# Substitutions in a nanobody designed against a cysteine hydrolase

The surface this nanobody covers is a patchwork of loops and short helices on a cysteine hydrolase family protein from Actinomycetes. It mixes charged side chains with prolines, leucines and tyrosines.

Target sequence: MGYRIDGIDPRCAALLVIDMQNDFLLEGAPLEVAQGRAMMPVVNGAIAAARASGMPVLFTRHAHNRDGTDMGMFARIYPAVAERTALIDGTPGTELYADLDRSPEEPVLAKTRYSAFHGTDLRDRLAGVRTLVLCGVTTEDCVQATARDAMFLDFEVLVLSDAAATYDHPDAGQGGMSADEVHAATLVVLAQSTADVRTAEEFARLCGGVVGEPVVLGE

Starting nanobody: QVQLVESGGGLVQAGGSLRLSCAASGFTFSNPVIWWYRQAPGKEREWVAAIYVAEDRTWYADSVKGRFTISRDNAKNTVYLQMNSLKPEDTAVYYCNVHIKSDSPFATSYWGQGTQVTVSA

Folding the sequences together gives this model.
Amino acid sequence: MGYRIDGIDPRCAALLVIDMQNDFLLEGAPLEVAQGRAMMPVVNGAIAAARASGMPVLFTRHAHNRDGTDMGMFARIYPAVAERTALIDGTPGTELYADLDRSPEEPVLAKTRYSAFHGTDLRDRLAGVRTLVLCGVTTEDCVQATARDAMFLDFEVLVLSDAAATYDHPDAGQGGMSADEVHAATLVVLAQSTADVRTAEEFARLCGGVVGEPVVLGE
Amino acid sequence: QVQLVESGGGLVQAGGSLRLSCAASGFTFSNPVIWWYRQAPGKEREWVAAIYVAEDRTWYADSVKGRFTISRDNAKNTVYLQMNSLKPEDTAVYYCNVHIKSDSPFATSYWGQGTQVTVSA
């Protein structure tokens, strides 16, 4: 049950680093994911492994227009978005966290929904990619939604279990769950139906020894 | 009881300077980011500057960069916005803002009452 990716050809793969932004990662941020900050060395390790194998690295940032025209239901779900104090383009909140090891040549894709595919050109940018590797925040929202969409588009999907994170979910009528419990449950569901789930170290070993020309991401 | 009190606003001629203060009380060291926003009549509230006090990092909107400076005095639990080379388009009510983690997964946003800055030509 589930599946395992036999190996990764870096020439046909990409690493997508999802929403590692100040509004999720700064201490005291409106949408703080403290475990996302704590896992930064693991995320940076995955980025280094991707680069060493010649695999392209892409980043996403979740960002809404100040005028509110692209918020949709997020304005009803997230008071800080509606109030324009979180995830608003042109503010420090939408910038990538300073410790994130991004090269200026590595593209950053803006998105307004959980899935990095929704309303973006990500599919075009991934022309020629067979395997999509995912890390970032949050496990159950942006990472899971992106994983599902990628699988629907026939990508092999690899989710990095120690390079994804979430926050505590208090009782909203169905009981509460800790960040660790939400994370684990999400990964169990993904491993059954959507993705291979591996650590960043396992990912690095799957890429080991192969040095090739990077996949040229779409125009 | 989280409270933010802005002060230091007033009427000033273009090219002049003002120093705004945001005095904070009622929360612990768990909130290292303090934001300044402004709102002109009939316009959306817009972000101006921010300070991440835990790492002494600052940010500025493009419209104020080089003219405004945010700083802090942790002993007084106060953040300052020094506004130099003021322009008529800086006329607005200025607010400070913090987010304090609560029982929900998302922080609660707290605002001061605001202080009026009016820049005459």
């Amino acid at each position: 049950m589930g599946y395992r990716i036999d190996g990764i050809d870096p020439r046909c793969a990409a690493l997508l680093v999802i929403d590692m932004q100040n509004d999720f990662l700064l201490e005291g941020a409106p949408l703080e994911v403290a475990q996302g900050r704590a896992m930064m060395p693991v995320v940076n390790g995955a980025i280094a492994a991707a680069r060493a194998s010649g695999m392209p690295v892409l980043f996403t940032r979740h960002a809404h227009n100040r005028d509110g025209t692209d918020m949709g239901m997020f304005a009803r779900i997230y008071p800080a978005v509606a109030e324009r104090t979180a995830l608003i383009d042109g503010t420090p909140g939408t910038e990538l966290y300073a410790d994130l090891d991004r090269s200026p040549e590595e593209p950053v894709l803006a998105k307004t929904r959980y899935s990095a595919f929704h309303g973006t050109d990500l599919r075009d940018r991934l022309a020629g990619v067979r395997t999509l590797v995912l890390c970032g925040v949050t496990t159950e929202d942006c990472v899971q939604a992106t994983a599902r969409d990628a699988m629907f588009l026939d990508f092999e999907v690899l989710v990095l279990s120690d390079a994804a994170a979430t926050y505590d979910h208090p009782d909203a009528g169905q009981g509460g769950m800790s960040a660790d419990e939400v994370h684990a449950a999400t990964l169990v569901v993904l491993a059954q139906s959507t993705a291979d789930v591996r650590t960043a170290e396992e990912f690095a070993r799957l890429c080991g020894g192969v040095v090739g020309e990077p996949v040229v991401l779409g125009e | 009881q989280v409270q933010l009190v802005e002060s230091g606003g007033g009427l000033v001629q273009a090219g002049g300077s003002l120093r705004l203060s945001c005095a904070a009380s009622g929360f612990t060291f768990s909130n290292p980011v303090i934001w300044w926003y402004r709102q002109a009549p009939g316009k959306e509230r817009e972000w101006v500057a921010a300070i991440y006090v835990a790492e002494d990092r600052t940010w500025y909107a493009d419209s104020v960069k080089g003219r405004f400076t945010i700083s802090r005095d942790n002993a007084k639990n106060t953040v300052y916005l020094q506004m130099n080379s003021l322009k008529p388009e800086d006329t607005a009510v200025y607010y400070c803002n913090v987010h304090i983690k609560s029982d929900s997964p998302f922080a609660t946003s707290y605002w001061g009452q605001g202080t009026q800055v009016t820049v005459s030509a």

Numbering runs sequentially along each chain, without an antibody scheme. All structures and binding effects here are computed, and would need experiments to confirm them. Each round alters the best design so far and is compared with it, and substitutions are dropped unless described as kept.

1. Is H99N likely to make the binder stickier? H99, in CDR3, rests against the target's P30 and T85. Result: no, likely less sticky. Asparagine holds on to P30 but loses T85. Although new hydrogen bonds form elsewhere, the smaller side chain seems to bridge this gap less well in this setting.

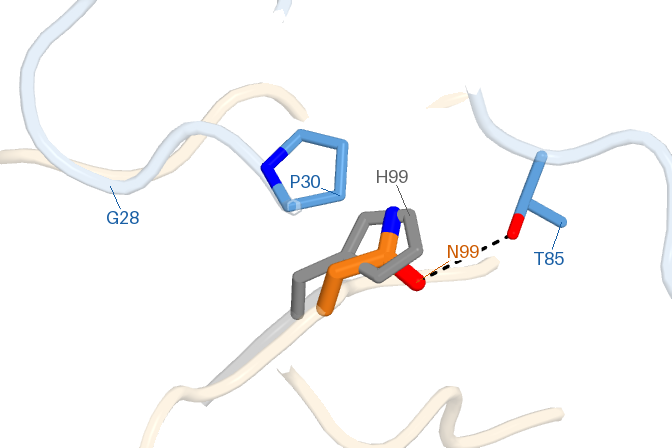
H99N near target G28, P30 and T85, with the old side chain gray, the new one orange and target residues blue. Here and below, any dashes link polar atoms that lie close in one sampled model; a bond that most other predictions lack is treated as absent in the text.

2. How is predicted binding affected by A107G? A107, in CDR3, sits against target P30, and their backbones share a hydrogen bond. Result: negatively. Glycine loses both interactions, and binder V33 leaves target L26. Removing the methyl group may leave this version of the loop too loose to stay seated.

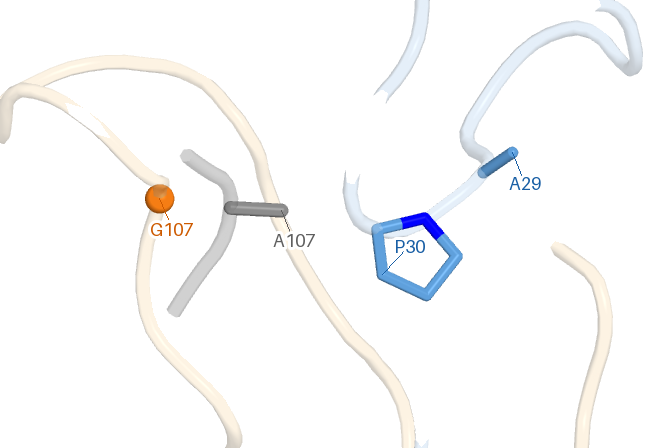
A107G beside target A29 and P30.

3. Is Y52L+R57K+S109L likely to strengthen binding? In CDR2, Y52 lies against target L26 and E27, hydrogen bonding to the E27 backbone, while R57 grazes target A98. In CDR3, S109 hydrogen bonds to target E83. Result: no, it probably weakens it. L52 only brushes L26, K57 remains marginal, and L109 trades the hydrogen bond for packing against E83 and T85. CDR1 also loses contacts, and no single substitution can be blamed.

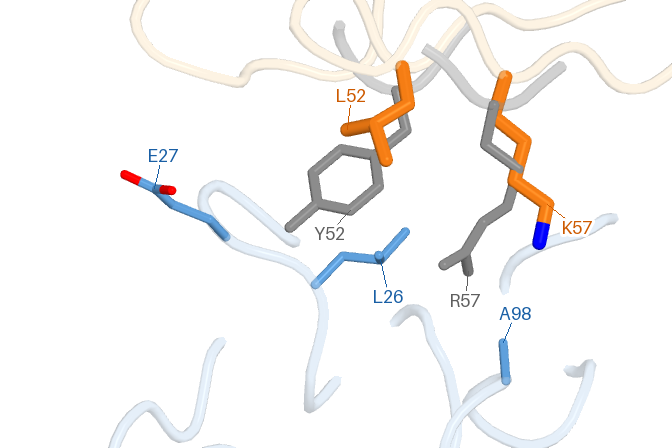
Y52L and R57K with target L26, E27 and A98.

4. Is the target predicted to be bound less tightly after Y52K? This time the tyrosine touching target L26 and E27 changes alone. Result: yes, much less tightly. Lysine reaches L26 but forms no salt bridge with E27, and binder P32 and V33 lose their contacts. A long, charged side chain may unsettle the neighboring CDR1.

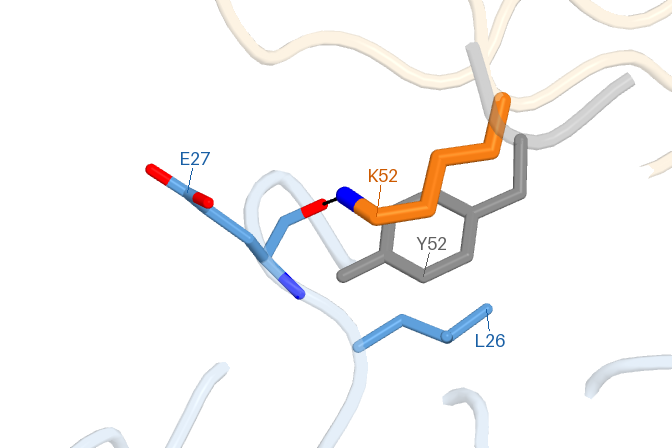
Y52K next to target L26 and E27.

5. Is R57F likely to make the binder stickier? R57 sits at the rim of the interface, just reaching target A98. Result: no, likely less sticky. Phenylalanine finds no lasting partner. So little contact is lost that the interface doesn't explain the decline, though leaving a hydrophobic ring exposed could contribute.

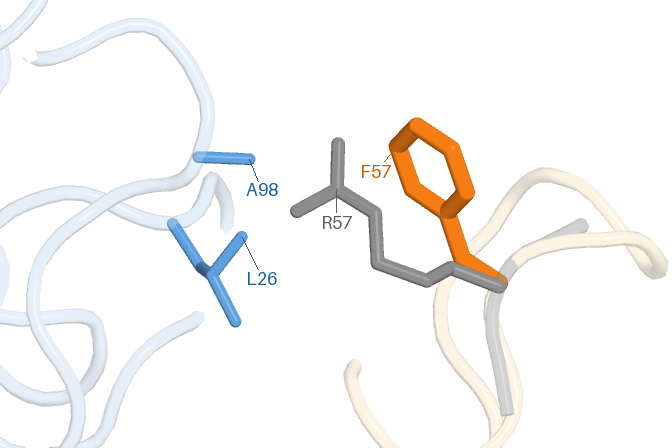
R57F with target L26 and A98.

6. How is predicted binding affected by H99L? The histidine spans target P30 and T85. Result: negatively, by a wide margin. Leucine retains only P30, and the CDR1 contacts rearrange. It cannot hydrogen bond to the T85 hydroxyl, so it is plausibly a poor match for this partly polar spot.

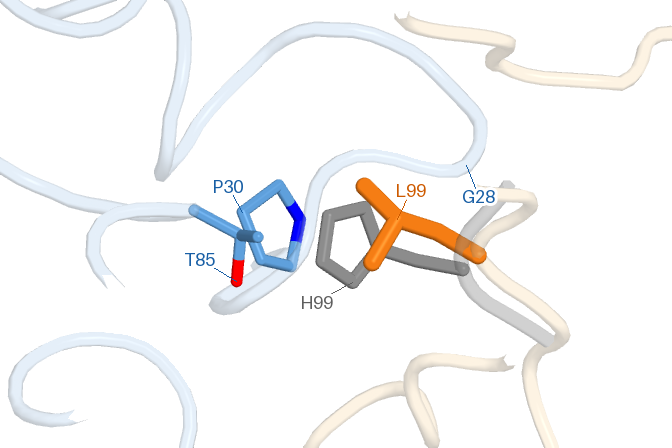
H99L among target G28, P30 and T85.

7. Is A54Y+H99G+F106I likely to strengthen binding? A54, in CDR2, skims target E27, and H99 meets P30 and T85. F106, in CDR3, nestles among the target's L31, Y78 and Y167. Result: no, it probably weakens it greatly. Y54 gains packing against E27, but G99 loses both partners, and I106 touches I77 and Y78, giving up L31 and Y167. Binder A107 also lets go of P30. The combined losses in CDR3 probably outweigh the gain.

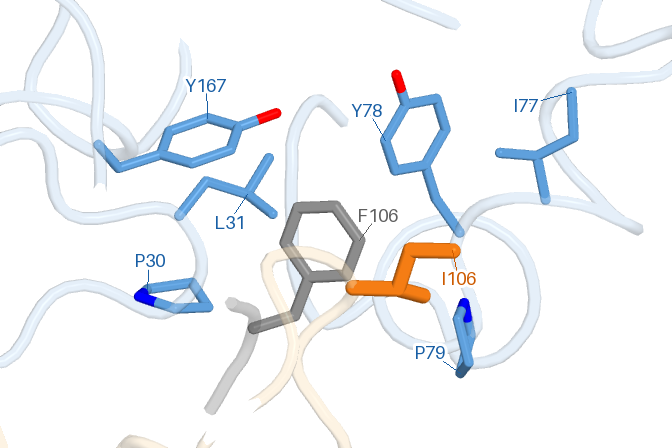
F106I amid target L31, I77, Y78 and Y167.

8. Is the target predicted to be bound less tightly after N97A+D103Y+S104K? All lie in CDR3, where N97 lightly touches target T85, and D103 and S104 brush target P170. Result: no, about equally tightly, and the set is dropped. A97 loses its contact and K104 stays peripheral. Y103 settles against P170, but binder P105 leaves P170 and Y167, so gains and losses may cancel.

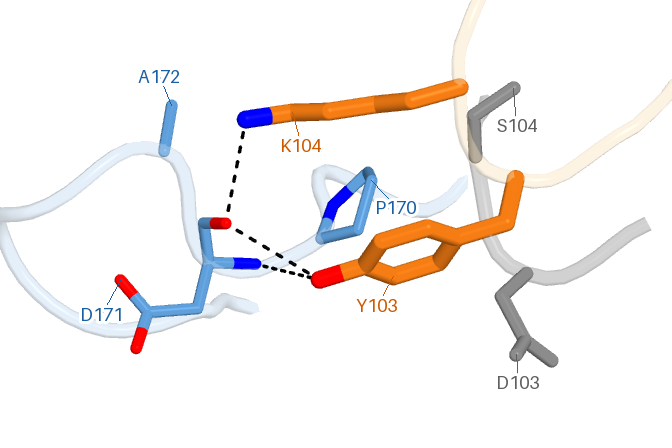
D103Y and S104K near target P170, D171 and A172.

9. Is S109G likely to make the binder stickier? The serine hydrogen bonds to target E83. Result: no, likely unchanged, so serine stays. Glycine makes no stable contact, while binder H99 gains a hydrogen bond to target T85. Either that compensates, or the serine's bond contributes little.

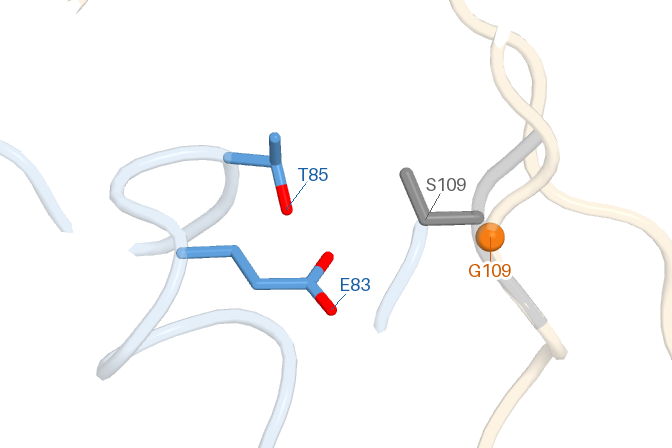
S109G beside target E83 and T85.

10. How is predicted binding affected by P32R+A50V+S109N? Binder P32, in CDR1, leans on target E27 and G28. A50, in CDR2, grazes target P92, and S109 bonds to target E83. Result: very negatively. R32 loses contact and V50 still only grazes P92. N109 hydrogen bonds to E83 and T85, but the nanobody shifts position and its Y52 leaves E27. The extra bonding apparently cannot offset that disruption, whichever substitution causes it.

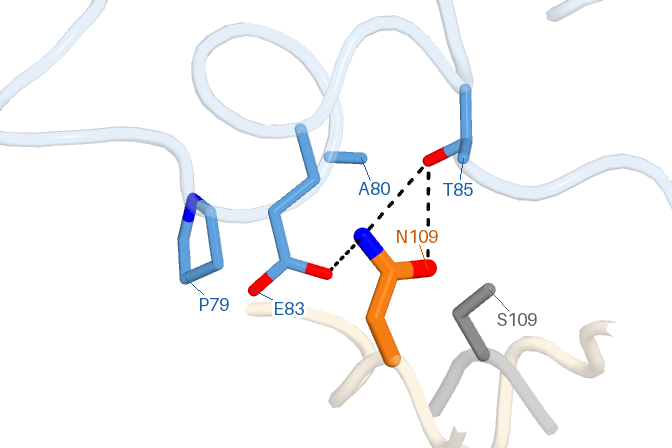
S109N with target P79, A80, E83 and T85.

11. Is Y52F+A54L+F106W likely to strengthen binding? Y52 engages target L26 and E27, A54 skims E27, and F106 sits among L31, Y78 and Y167. Result: no, it probably weakens it. Neither F52 nor L54 stays in touch with the target, and W106 keeps L31 and Y78 but misses Y167. Extra hydrophobic bulk seems to buy nothing here, though the individual effects can't be separated.

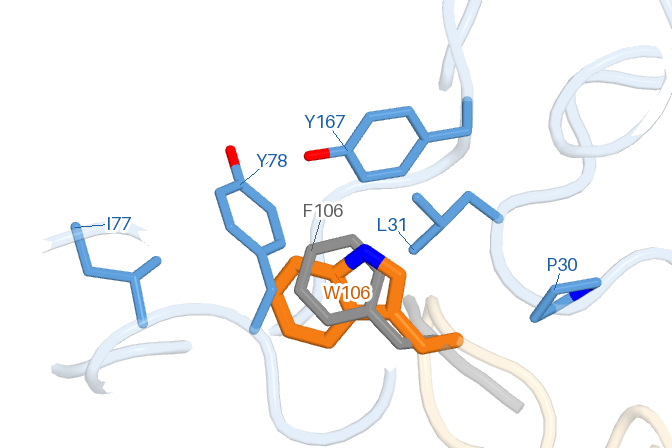
F106W among target L31, I77, Y78 and Y167.

12. Is the target predicted to be bound less tightly after D103G+S109P? D103 just reaches target P170, and S109 hydrogen bonds to target E83. Result: no, more tightly, and both are kept. G103 remains marginal, while P109 fits against target P79, A80 and E83. Binder R45 gains a salt bridge to E83 and H99 a hydrogen bond to T85, although binder P32 loses its contacts. Proline may both fill space and stiffen the loop, but removing an aspartate near an acidic surface could also help.

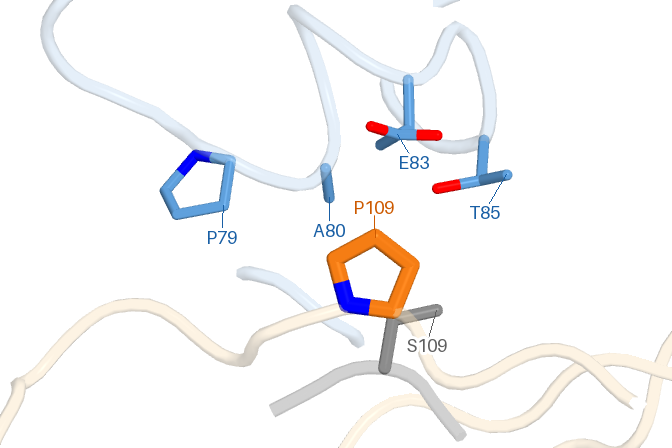
S109P alongside target P79, A80, E83 and T85.

13. Is A50V+R57Q+H99R likely to make the binder stickier? A50 grazes target P92, and R57 skirts target L26, Y97 and A98. H99 touches target P30 and T85, now with a hydrogen bond to the latter. Result: no, likely less sticky. V50 and Q57 make only glancing contact, and R99 keeps both partners but bonds to the T85 backbone. Binder R45 loses its salt bridge and Y52 its hold on E27, which may account for the decline.

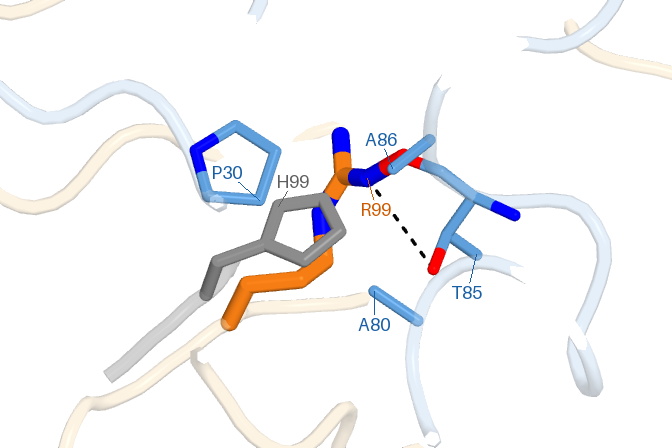
H99R with target P30, A80, T85 and A86.

14. How is predicted binding affected by Y52S? The tyrosine still lies against target L26 and E27 and bonds to the E27 backbone. Result: positively, and it is kept. Serine hardly reaches L26, but binder A54 now meets E27 and E55 meets L26. A small residue may let CDR2 settle closer, which the bulkier leucine, lysine and phenylalanine perhaps prevent, although those were tried on the starting design.

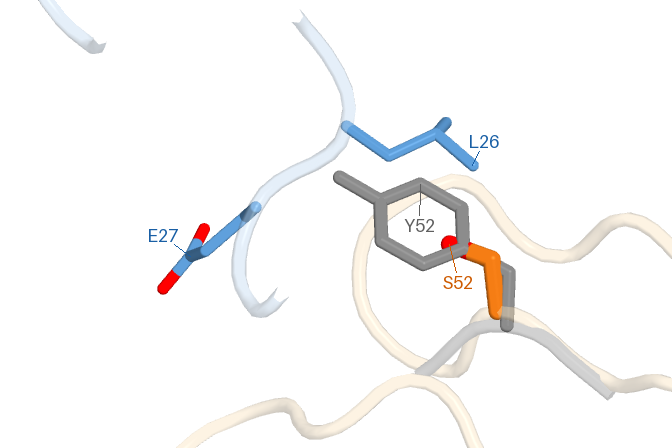
Y52S next to target L26 and E27.

15. Is H99E+A107G likely to strengthen binding? Both old residues touch target P30. H99 also contacts and hydrogen bonds to T85, and A107 bonds to the P30 backbone. Result: no, it probably weakens it greatly. E99 keeps P30 and the T85 bond, and G107 keeps the backbone bond, though some packing goes. In the framework, E44 loses a salt bridge to target R84, and R45 a bond to the E83 backbone. Added negative charge near an acidic surface is a plausible cause, but is not tested alone.

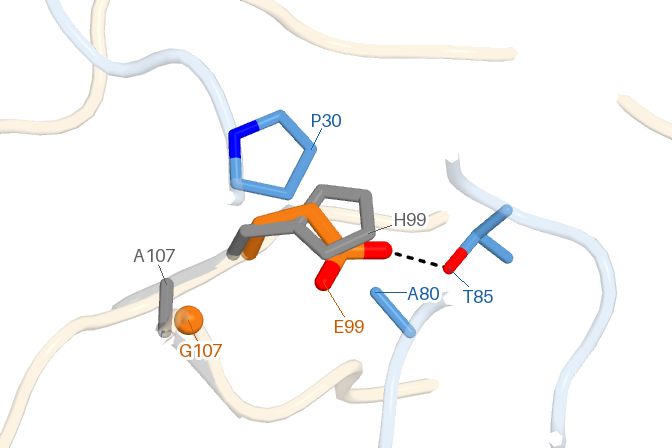
H99E and A107G with target P30, A80 and T85.

16. Is the target predicted to be bound less tightly after F106L? The phenylalanine occupies the space between target L31, Y78 and Y167. Result: yes, much less tightly. Leucine holds only Y78, and the contacts made by binder A54 and E55 disappear. This lone substitution suggests that hydrophobicity is not enough, and that the site needs the ring's shape and reach.

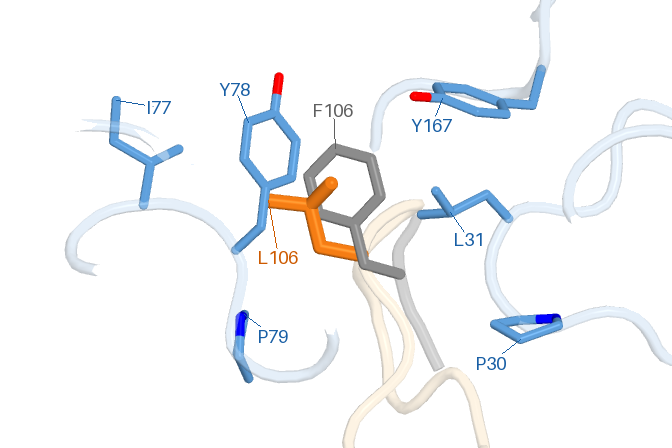
F106L amid target L31, I77, Y78 and Y167.

17. Is P32Y+H99N+A107G likely to make the binder stickier? Binder P32 has no lasting contact at this stage, H99 engages target P30 and T85, and A107 rests on and bonds to P30. Result: yes, likely stickier, and all three are kept. Y32 only brushes target G28, N99 touches P30 and hydrogen bonds to T85, and G107 retains the backbone bond. Binder V33, W35 and V53 gain contacts with G28, P30 and E27 respectively, while A54 and E55 lose theirs. H99N and A107G each scored as setbacks on the starting design, so their effects probably depend on the surrounding residues.

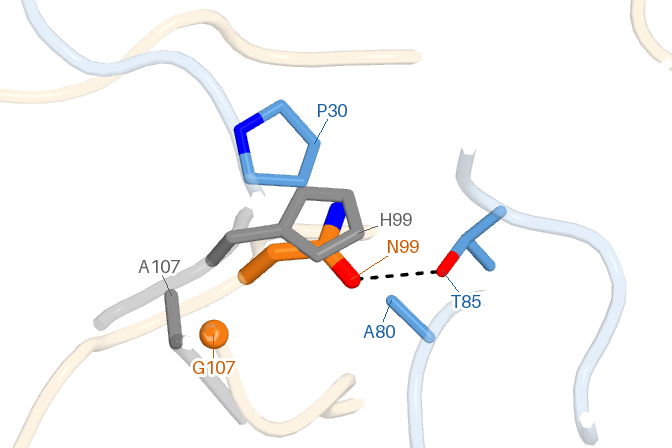
H99N and A107G near target P30, A80 and T85.

18. How is predicted binding affected by Y32F+K101G+F106L? Y32 brushes target G28. K101, in CDR3, lies along target L31 and E32 and bonds to the E32 backbone, while F106 meets L31, Y78 and Y167. Result: negatively. F32 behaves much like tyrosine, but G101 loses all contact and L106 merely grazes target P170. The CDR3 losses are the likely cause, in line with round 16.

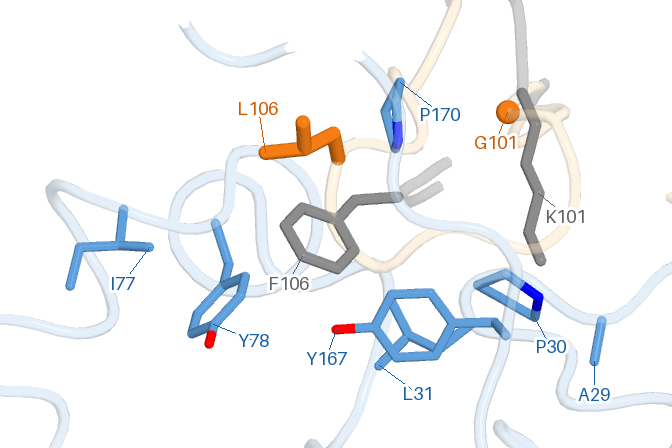
K101G and F106L with target P30, L31, Y78, Y167 and P170.

The best design overall comes from round 17 and carries P32Y+Y52S+H99N+D103G+A107G+S109P. It is predicted to bind far better than the starting nanobody, with a confidently modelled interface.

Final nanobody: QVQLVESGGGLVQAGGSLRLSCAASGFTFSNYVIWWYRQAPGKEREWVAAISVAEDRTWYADSVKGRFTISRDNAKNTVYLQMNSLKPEDTAVYYCNVNIKSGSPFGTPYWGQGTQVTVSA

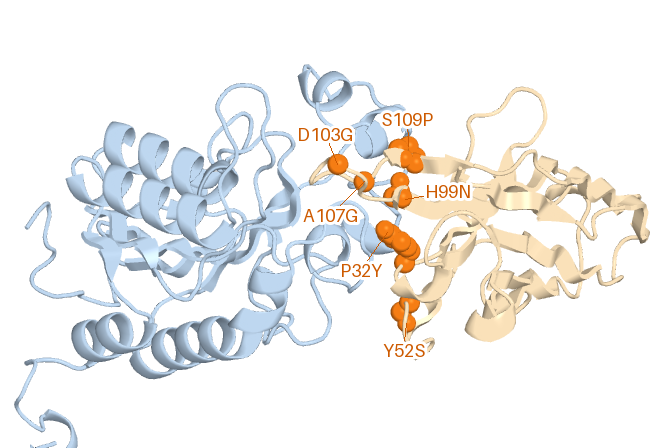
The final complex, with the target pale blue, the binder pale orange and side chains that differ from the start as orange spheres.

The predictions favor a binder anchored by CDR3. Position 106 does best as phenylalanine, spanning target L31, Y78 and Y167, with K101 along target L31 and E32 and P105 against Y167 and P170. Position 99 suits a polar, uncharged residue that can touch target P30 and hydrogen bond to T85. Position 107 should preserve its backbone bond to P30, and proline at 109 fits beside target P79, A80 and E83 in the favored combination.

Around that anchor, binder W35, W47 and W59 cover target P92, V33 and V53 meet the L26 to G28 loop, and a small serine is favored at 52. The framework adds polar links from Y37 and E44 to target R84, and from W111 to E83. The predictions argue against leucine at 99 or 106, lysine at 52, phenylalanine at 57 and, less certainly, a charge at 99. They also favor judging substitutions in context, since a change that lowers predicted binding alone can belong to a combination that raises it.